The starting design was an antibody Fv directed against pyridoxine/pyridoxamine 5'-phosphate oxidase from Micrococcales.

Target sequence: MTLDPQDRAAIAAHVREEGRGIVATVTPDGEPEAALVGITALDDGTLIFNVVPWARKLANIEANGRAAVVVGTTARVSVQFEGAATITEGDEAEHFAAEFERLMPGSKSRYEGYEVVVVRPEWLRVYDVSHRPPLVVEAAW

Starting design: VH: EVQLQQSGAELVRPGASVKLSCTASGFSITSVYMHWVKQRPEQGLEWIGRIDALYGETEYDPSFQGKATITADTSSNTAYLELSSLTSEDTAVYYCTRTRKRGQVGMDYWGQGTSVTVSS VL: DIQMTQSPASLSASVGETVTITCRASGNIEHWFAWYQQKQGKSPQLLVYNADKLADGVPSRFSGSGSGTQYSLKINSLQPEDFGSYYCQHLIEDYPRTFGGGTKLEVK

Co-folded model of the target and the binder:
């Protein structure tokens, strides 16, 4: 049974099960940067992670509003996401922080100063090495 | 228009309790952490503790465990500090202040302070 | 607990001089760190947040720096309104948010 990239809730459940991912961002000068983050997802496919306010990825997202994410780096099924990244503010930040805490109890979303970032994927690829040859399926969201 | 308005000066006897208030305007106390800070002239600033009023969760300096109780009333947008079993060492000015939940790490607005004097 | 050792405890300087106040933490605190100014009879005011960012309205002659366990507040070209007390503070989660002992900056 292969994870269906059109099934947003199933993709989100996989992200929650993994709990960690690699977030890639680009500097204003076009240089790639990546870091490991704790990450979760809502059933509509929205990804949520938090970072310290001095993180380089925040400056990168502020400059260009884009991120790529890979989840499942040690699992049989990995998912690549590309999409819009937003540093949340005000009531929106409170909403996503509450959802992050609900889905990842004891998380850092309520540490003083932490920023809550959402990624809304526009494209994803599921890579499933449970098959031989590996199964690769893509979707646009 | 962010303001933290604290209750008035207290003159109290040893062994009694006192409850100080801090009413916020210009923001909801559920959007920040509310802190209390003690200042005796010779000891500088001492952090007492904080409350996340959204969840009712508190954290205290161990030296104030059993002395201080921090609560909040979200409907009146007010944080409280209760000090129990008062002694002369509790004579101080008590400040309320806030930290933001996002971005800034620092106490950006302070109340005017409440003077508590403990005397026989 | 993380101890904050602030120095000097007092400092005399003239208008126009440059001064530096330091704060050393007993453990790594990254940028969970702030500086405050308190004038006599007044509430403290935030000067520097996130270790090196100036709060709104703070003159550019103030600067914060440091990382790890060593932090400094520098005041270039002191003005008469800069005299008063200065406090550092760490704000690391799960530890008491301890202040430094303070530095009283007096006119020479």

Numbering runs sequentially along each chain. Binder residues are marked VH or VL, and unmarked residues belong to the target. All structures and outcomes came from computation, and none was measured experimentally.

The Fv sat over the target loop running from Tyr111 to Tyr114. VH His35, VH Arg50 and VH Thr99 converged on Glu112, while acidic CDR-H2 residues paired with Arg110. CDR-H3 hydrogen-bonded to the Gly113 backbone and reached Glu94 on a helix. VL covered Trp54 and Tyr111.

## Candidate 1: VH 33 and VL 94

The first candidate had threonine in place of VH Tyr33 and glutamine in place of VL Asp94. The tyrosine had lain against Glu112 and hydrogen-bonded to the Arg110 backbone, and the aspartate had bonded to Tyr111.

The pair was predicted to be helpful and became the reference, the design against which subsequent changes were made and judged. VH Thr33 hydrogen-bonded to Glu112, and VL Gln94 added packing to the Tyr111 bond. These gains apparently outweighed losses that included the bridge from VH Asp52 to Arg110.

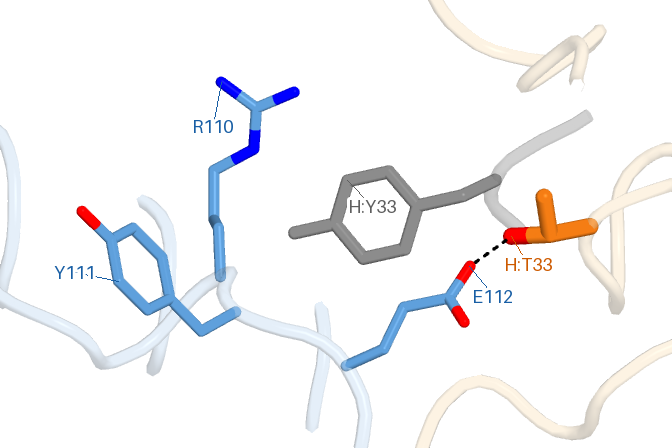
Threonine (orange) in place of VH Tyr33 (gray), with target Arg110, Tyr111 and Glu112 in blue. Here and below, any dashes link polar atoms that lie close in one sampled model; the text goes by what most predictions agree on, which may be fewer bonds.

## Candidate 2: VH 102 and VL 50

Proline was put in place of VH Arg102, which bridged to Glu94 and bonded to the Ser109 and Tyr114 backbones. Glycine went in place of VL Asn50, which grazed Pro53 and Trp54.

The prediction was that these changes were very harmful, and no reliable pose emerged. Proline could supply none of the arginine's polar bonds, a plausible but unisolated cause.

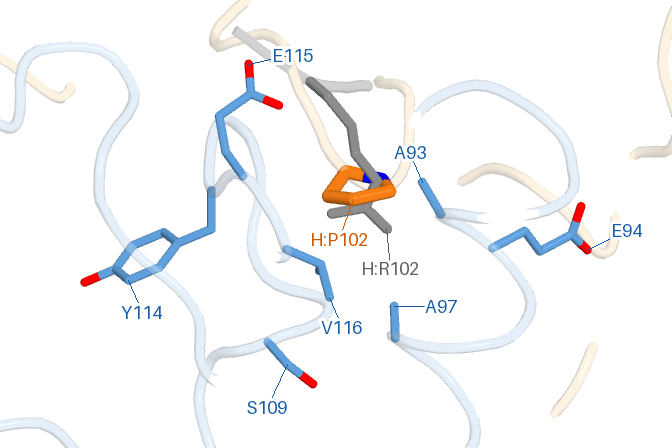
Proline in place of VH Arg102, near Glu94, Ser109 and Tyr114.

## Candidate 3: VH 99 and VL 93

Alanine stood in place of VH Thr99, a hydrogen-bond partner of Glu112, and proline in place of VL Glu93, which touched Tyr111 and bonded to the Glu112 backbone.

Predicted to be helpful, both changes entered the reference. The alanine packed against Glu112, the proline stayed against Tyr111, and VH His35 regained its bond to Glu112. Removing a negative charge near that glutamate may have contributed.

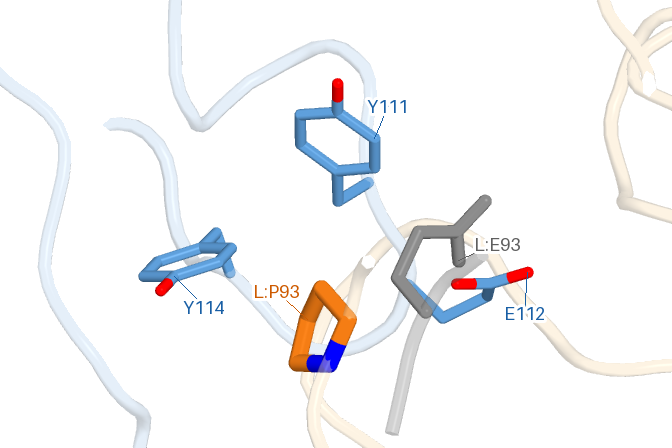
Proline in place of VL Glu93, beside Tyr111, Glu112 and Tyr114.

## Candidate 4: VH 99 and VH 105

This candidate carried tyrosine in place of VH Ala99, which lay against Glu112, and threonine in place of VH Val105, which lay against Trp54.

The combination was predicted to be harmful and was dropped. The tyrosine still met Glu112, but the threonine only brushed Trp54. Crowding by the ring or weaker hydrophobic cover of Trp54 could have been responsible.

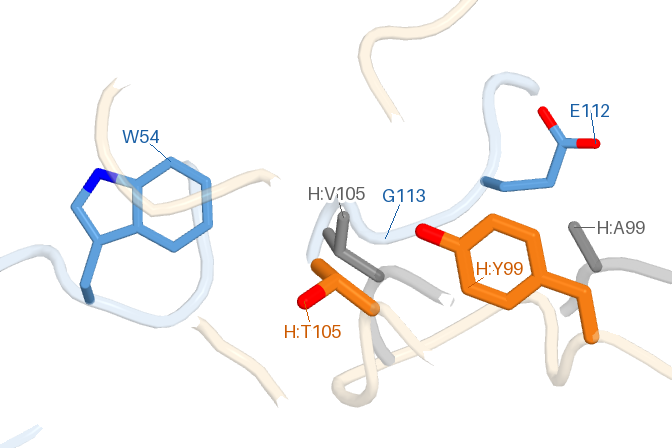
Tyrosine in place of VH Ala99 and threonine in place of VH Val105, with Trp54, Glu112 and Gly113.

## Candidate 5: VH 101 and VL 30

Valine was introduced in place of VH Lys101, whose backbone paired with Gly113 and Tyr114. Serine came in place of VL Glu30, which packed against and hydrogen-bonded to Trp54.

A strongly harmful effect was predicted. The valine preserved the backbone bonds, but the short serine scarcely reached Trp54. That loss probably mattered, although contacts around Arg110 also shifted.

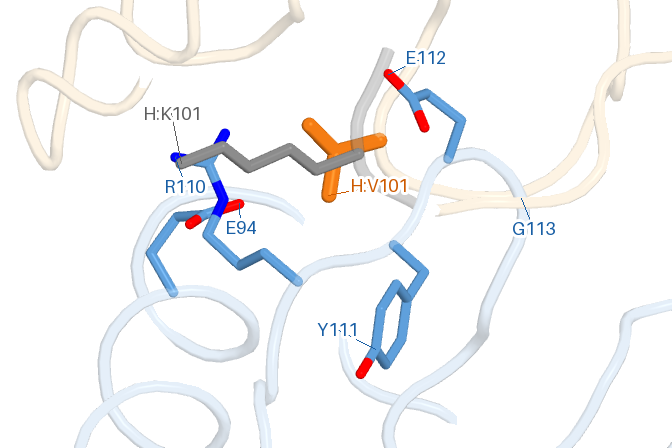
Valine in place of VH Lys101, near Arg110, Glu112 and Gly113.

## Candidate 6: VH 100 and VH 103

CDR-H3 received tyrosine in place of VH Arg100, which skimmed Glu112 and Gly113, and isoleucine in place of VH Gly103, a backbone partner of Gly113.

These changes were predicted to be severely harmful, leaving no dependable pose. A branched side chain may not have fitted where glycine brought the backbones together.

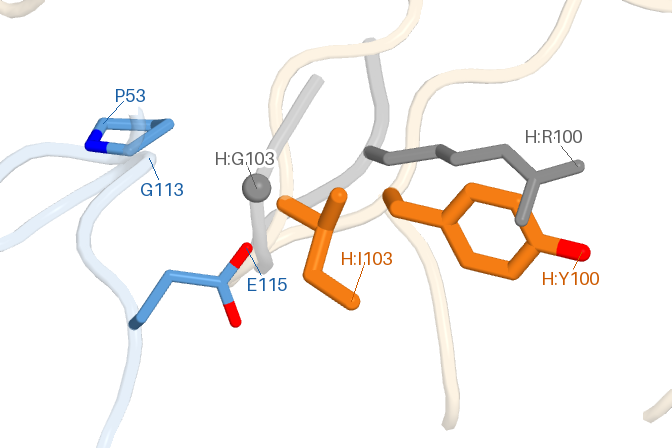
Isoleucine in place of VH Gly103 and tyrosine in place of VH Arg100, with Pro53, Gly113 and Glu115.

## Candidate 7: VH 50 and VH 100

Here tyrosine was tried in place of VH Arg50, which formed a salt bridge with Glu112, and serine in place of the lightly engaged VH Arg100.

The result was predicted to be very harmful. The tyrosine found no stable contact, and VH His35 also released Glu112, suggesting that this buried-in-contact glutamate depended on a positive partner. The serine remained marginal.

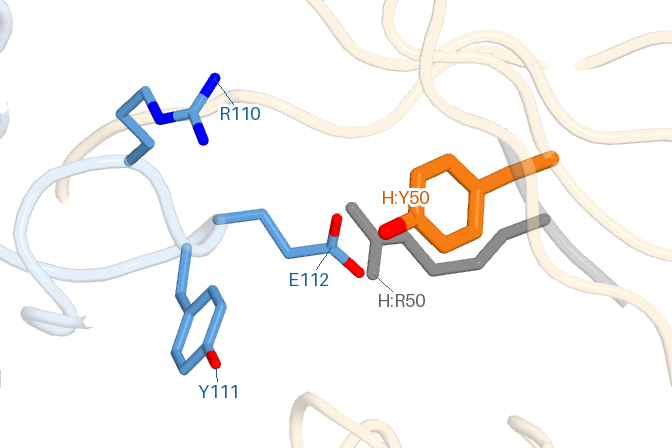
Tyrosine in place of VH Arg50, near Arg110, Tyr111 and Glu112.

## Candidate 8: VH 31 and VH 57

Arginine went in place of VH Ser31, which had no consistent contact, and aspartate in place of VH Glu57, which bridged to Arg110.

The changes were predicted to be helpful and were carried into the reference. The aspartate kept the bridge, while the arginine paired with Asp91 and packed against Glu94. Extending a positive charge to this acidic helix was the likely gain.

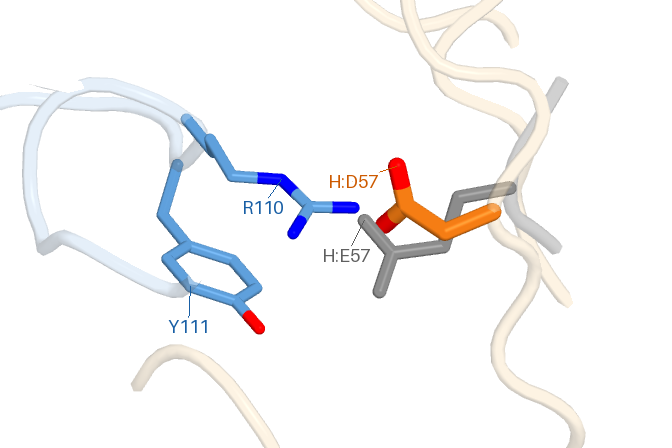
Aspartate in place of VH Glu57, beside Arg110 and Tyr111.

## Candidate 9: VH 31 and VH 59

Asparagine was set in place of VH Arg31, the partner of Asp91 and Glu94, and tyrosine in place of VH Glu59, which grazed Tyr111.

Together they were predicted to be harmful. Shorter and neutral, the asparagine hardly reached the helix, and the tyrosine offered no lasting contact in compensation.

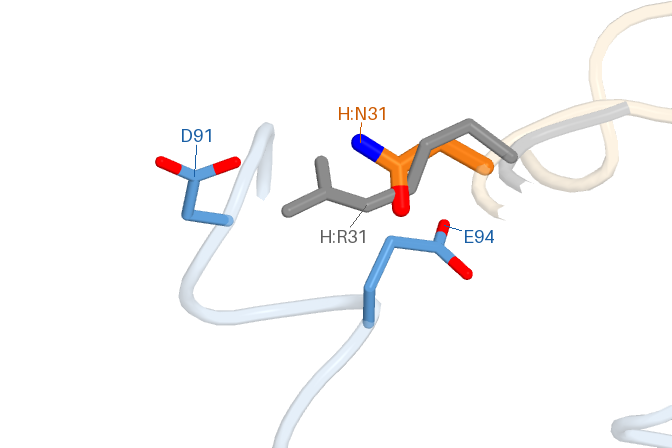
Asparagine in place of VH Arg31, facing Asp91 and Glu94.

## Candidate 10: VH 104 and VL 95

This design had isoleucine in place of VH Gln104, which brushed Gly113, and alanine in place of VL Tyr95, which made no persistent contact.

The pair was predicted to be harmless but brought no gain, so the reference stood. Both new residues remained peripheral, which probably explained the tolerance.

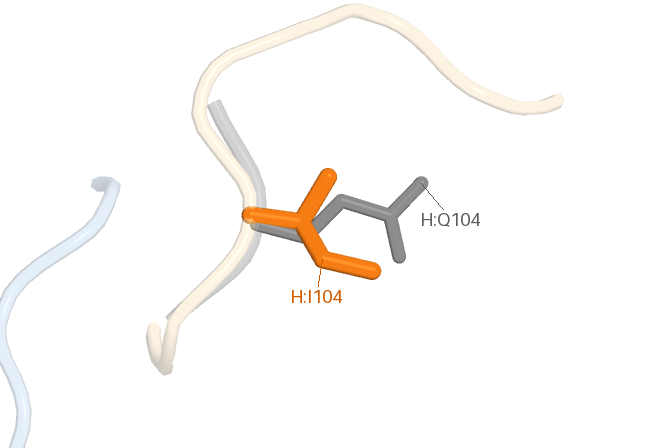
Isoleucine in place of VH Gln104, with no target residue near enough to show.

## Candidate 11: VH 102 and VL 93

Phenylalanine appeared in place of VH Arg102, the partner of Glu94, Ser109, Tyr114 and Val116. Tyrosine appeared in place of VL Pro93, which rested on Tyr111.

They were predicted to be highly harmful. The phenylalanine packed against Ala93, Glu94, Ala97 and Val116, and the tyrosine against Lys108 and Tyr111. This packing seemingly could not replace the arginine's polar bonds, and VL Glu30 also lost Trp54.

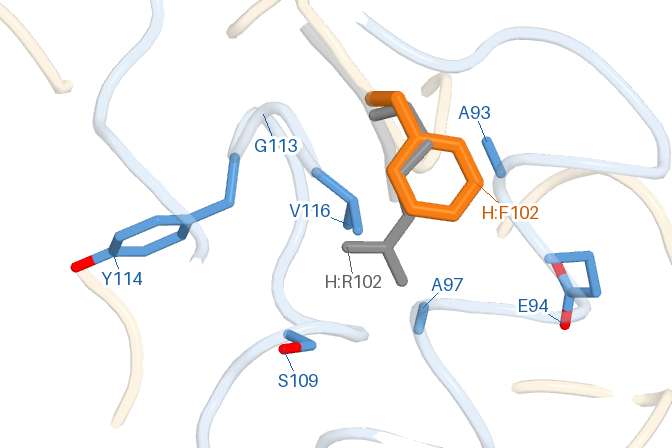
Phenylalanine in place of VH Arg102, among Ala93, Glu94, Ala97 and Val116.

## Candidate 12: VH 31 and VL 30

Lysine was used in place of VH Arg31, which engaged Asp91 and Glu94, and methionine in place of VL Glu30, which bonded to Trp54.

The predicted effect was very harmful. Lysine kept the Asp91 bridge without the Glu94 packing, and methionine touched Trp54 without hydrogen-bonding. Charge and bulk alone may therefore have been insufficient, though the two losses could not be separated.

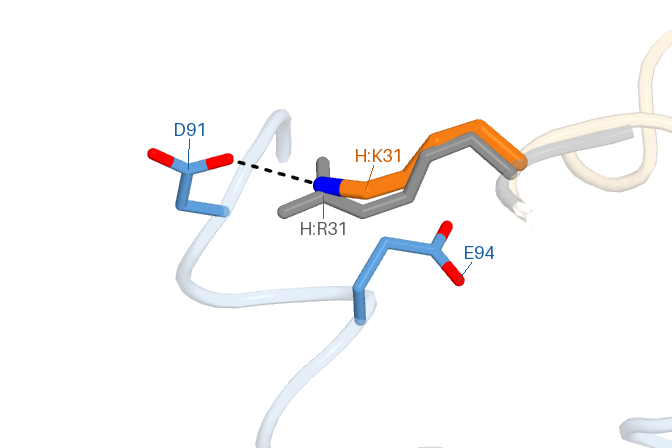
Lysine in place of VH Arg31, facing Asp91 and Glu94.

## Candidate 13: VH 55 and VH 104

Tryptophan was placed in the binder in place of VH Tyr55, which lay against Glu101 and Arg110, with asparagine in place of VH Gln104, at the edge of Gly113.

This candidate's changes were predicted to be harmful. The tryptophan met Ala98, Glu101 and Lys108, while the asparagine grazed Pro53. VH Asp57 lost Arg110 and VH His35 lost Glu112, perhaps because the larger ring shifted the Fv.

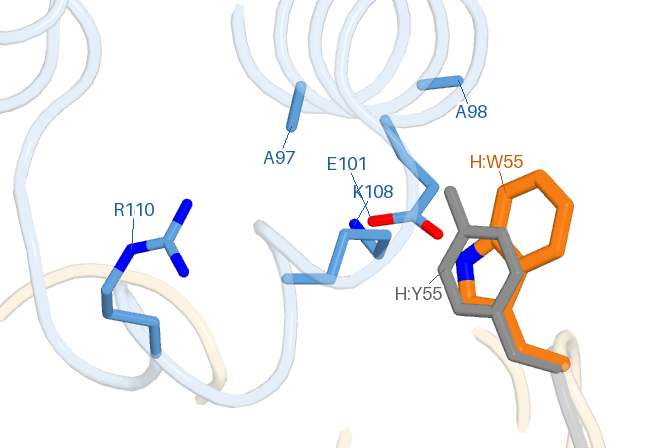
Tryptophan in place of VH Tyr55, near Ala98, Glu101, Lys108 and Arg110.

## Candidate 14: VH 33 and VH 57

Arginine came in place of VH Thr33, which bonded to Glu112, and phenylalanine in place of VH Asp57, which bridged to Arg110.

A markedly harmful outcome was predicted. The arginine bridged to Glu101 and the phenylalanine packed against Lys108 and Ser109. Those contacts probably failed to repay the lost Glu112 hydrogen bond and Arg110 bridge.

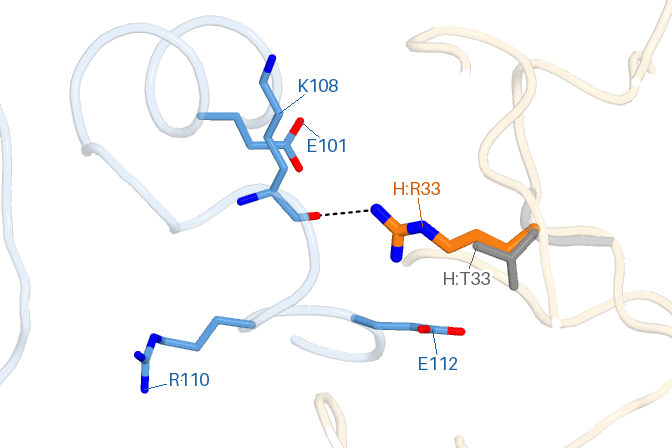
Arginine in place of VH Thr33, with Glu101, Lys108, Arg110 and Glu112.

## Candidate 15: VH 52 and VL 30

Tyrosine was tested in place of VH Asp52, now only brushing Arg110, and valine in place of VL Glu30, the hydrogen-bond partner of Trp54.

Both together were predicted to be very harmful, and the pose became uncertain. Valine, like serine and methionine before it, could not reproduce the glutamate's bond, but crowding by tyrosine was also possible.

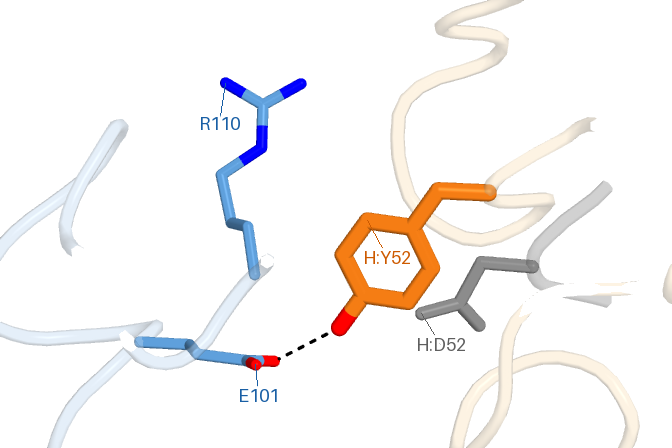
Tyrosine in place of VH Asp52, near Glu101 and Arg110.

## Candidate 16: VH 31 and VH 102

Serine went in place of VH Arg31 and tyrosine in place of VH Arg102, residues that bridged to Asp91 and Glu94, respectively.

The changes were predicted to be strongly harmful. The serine just reached Glu94, and the tyrosine packed much as phenylalanine had. Leaving the acidic helix without either positive partner was the likely cause.

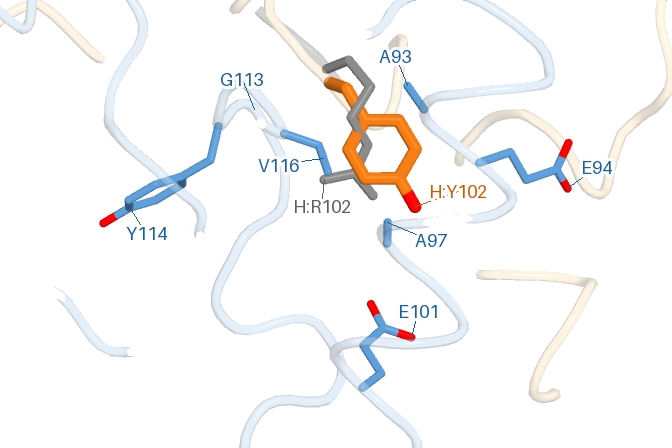
Tyrosine in place of VH Arg102, among Ala93, Glu94, Ala97 and Val116.

## The final design and the target's preferences

Candidate 8 was the best overall, with a confidently modelled interface and a large predicted improvement over the start. It carried VH Arg31, VH Thr33, VH Asp57, VH Ala99, VL Pro93 and VL Gln94.

Final design: VH: EVQLQQSGAELVRPGASVKLSCTASGFSITRVTMHWVKQRPEQGLEWIGRIDALYGDTEYDPSFQGKATITADTSSNTAYLELSSLTSEDTAVYYCTRARKRGQVGMDYWGQGTSVTVSS VL: DIQMTQSPASLSASVGETVTITCRASGNIEHWFAWYQQKQGKSPQLLVYNADKLADGVPSRFSGSGSGTQYSLKINSLQPEDFGSYYCQHLIPQYPRTFGGGTKLEVK

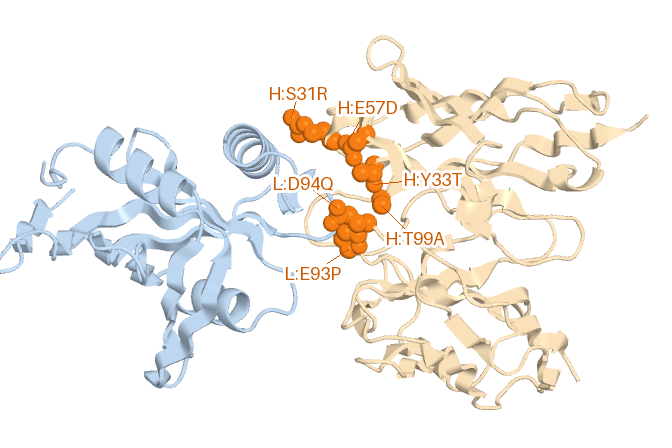
The final complex, with the target pale blue, the binder pale orange and side chains differing from the start as orange spheres.

Because changes came in pairs, preferences at single positions remained inferences. The predictions favored surrounding Glu112 with positive VH Arg50 and VL Arg97, hydrogen-bonding VH Thr33 and VH His35, and small VH Ala99. They favored arginines at VH 31 and VH 102 against Asp91 and Glu94, and an acid at VH 57 with tyrosine at VH 55 against Arg110.

Backbone pairing with Gly113 rested on VH Lys101 and VH Gly103. Trp54 was best served by hydrogen-bonding VL Glu30 and packing from VL His31, VL Trp32 and VH Val105, and Tyr111 by uncharged VL Pro93 and VL Gln94. The predictions disfavored trading salt bridges for aromatic packing, adding bulk around Glu112 or Gly113, and giving up the hydrogen bond to Trp54.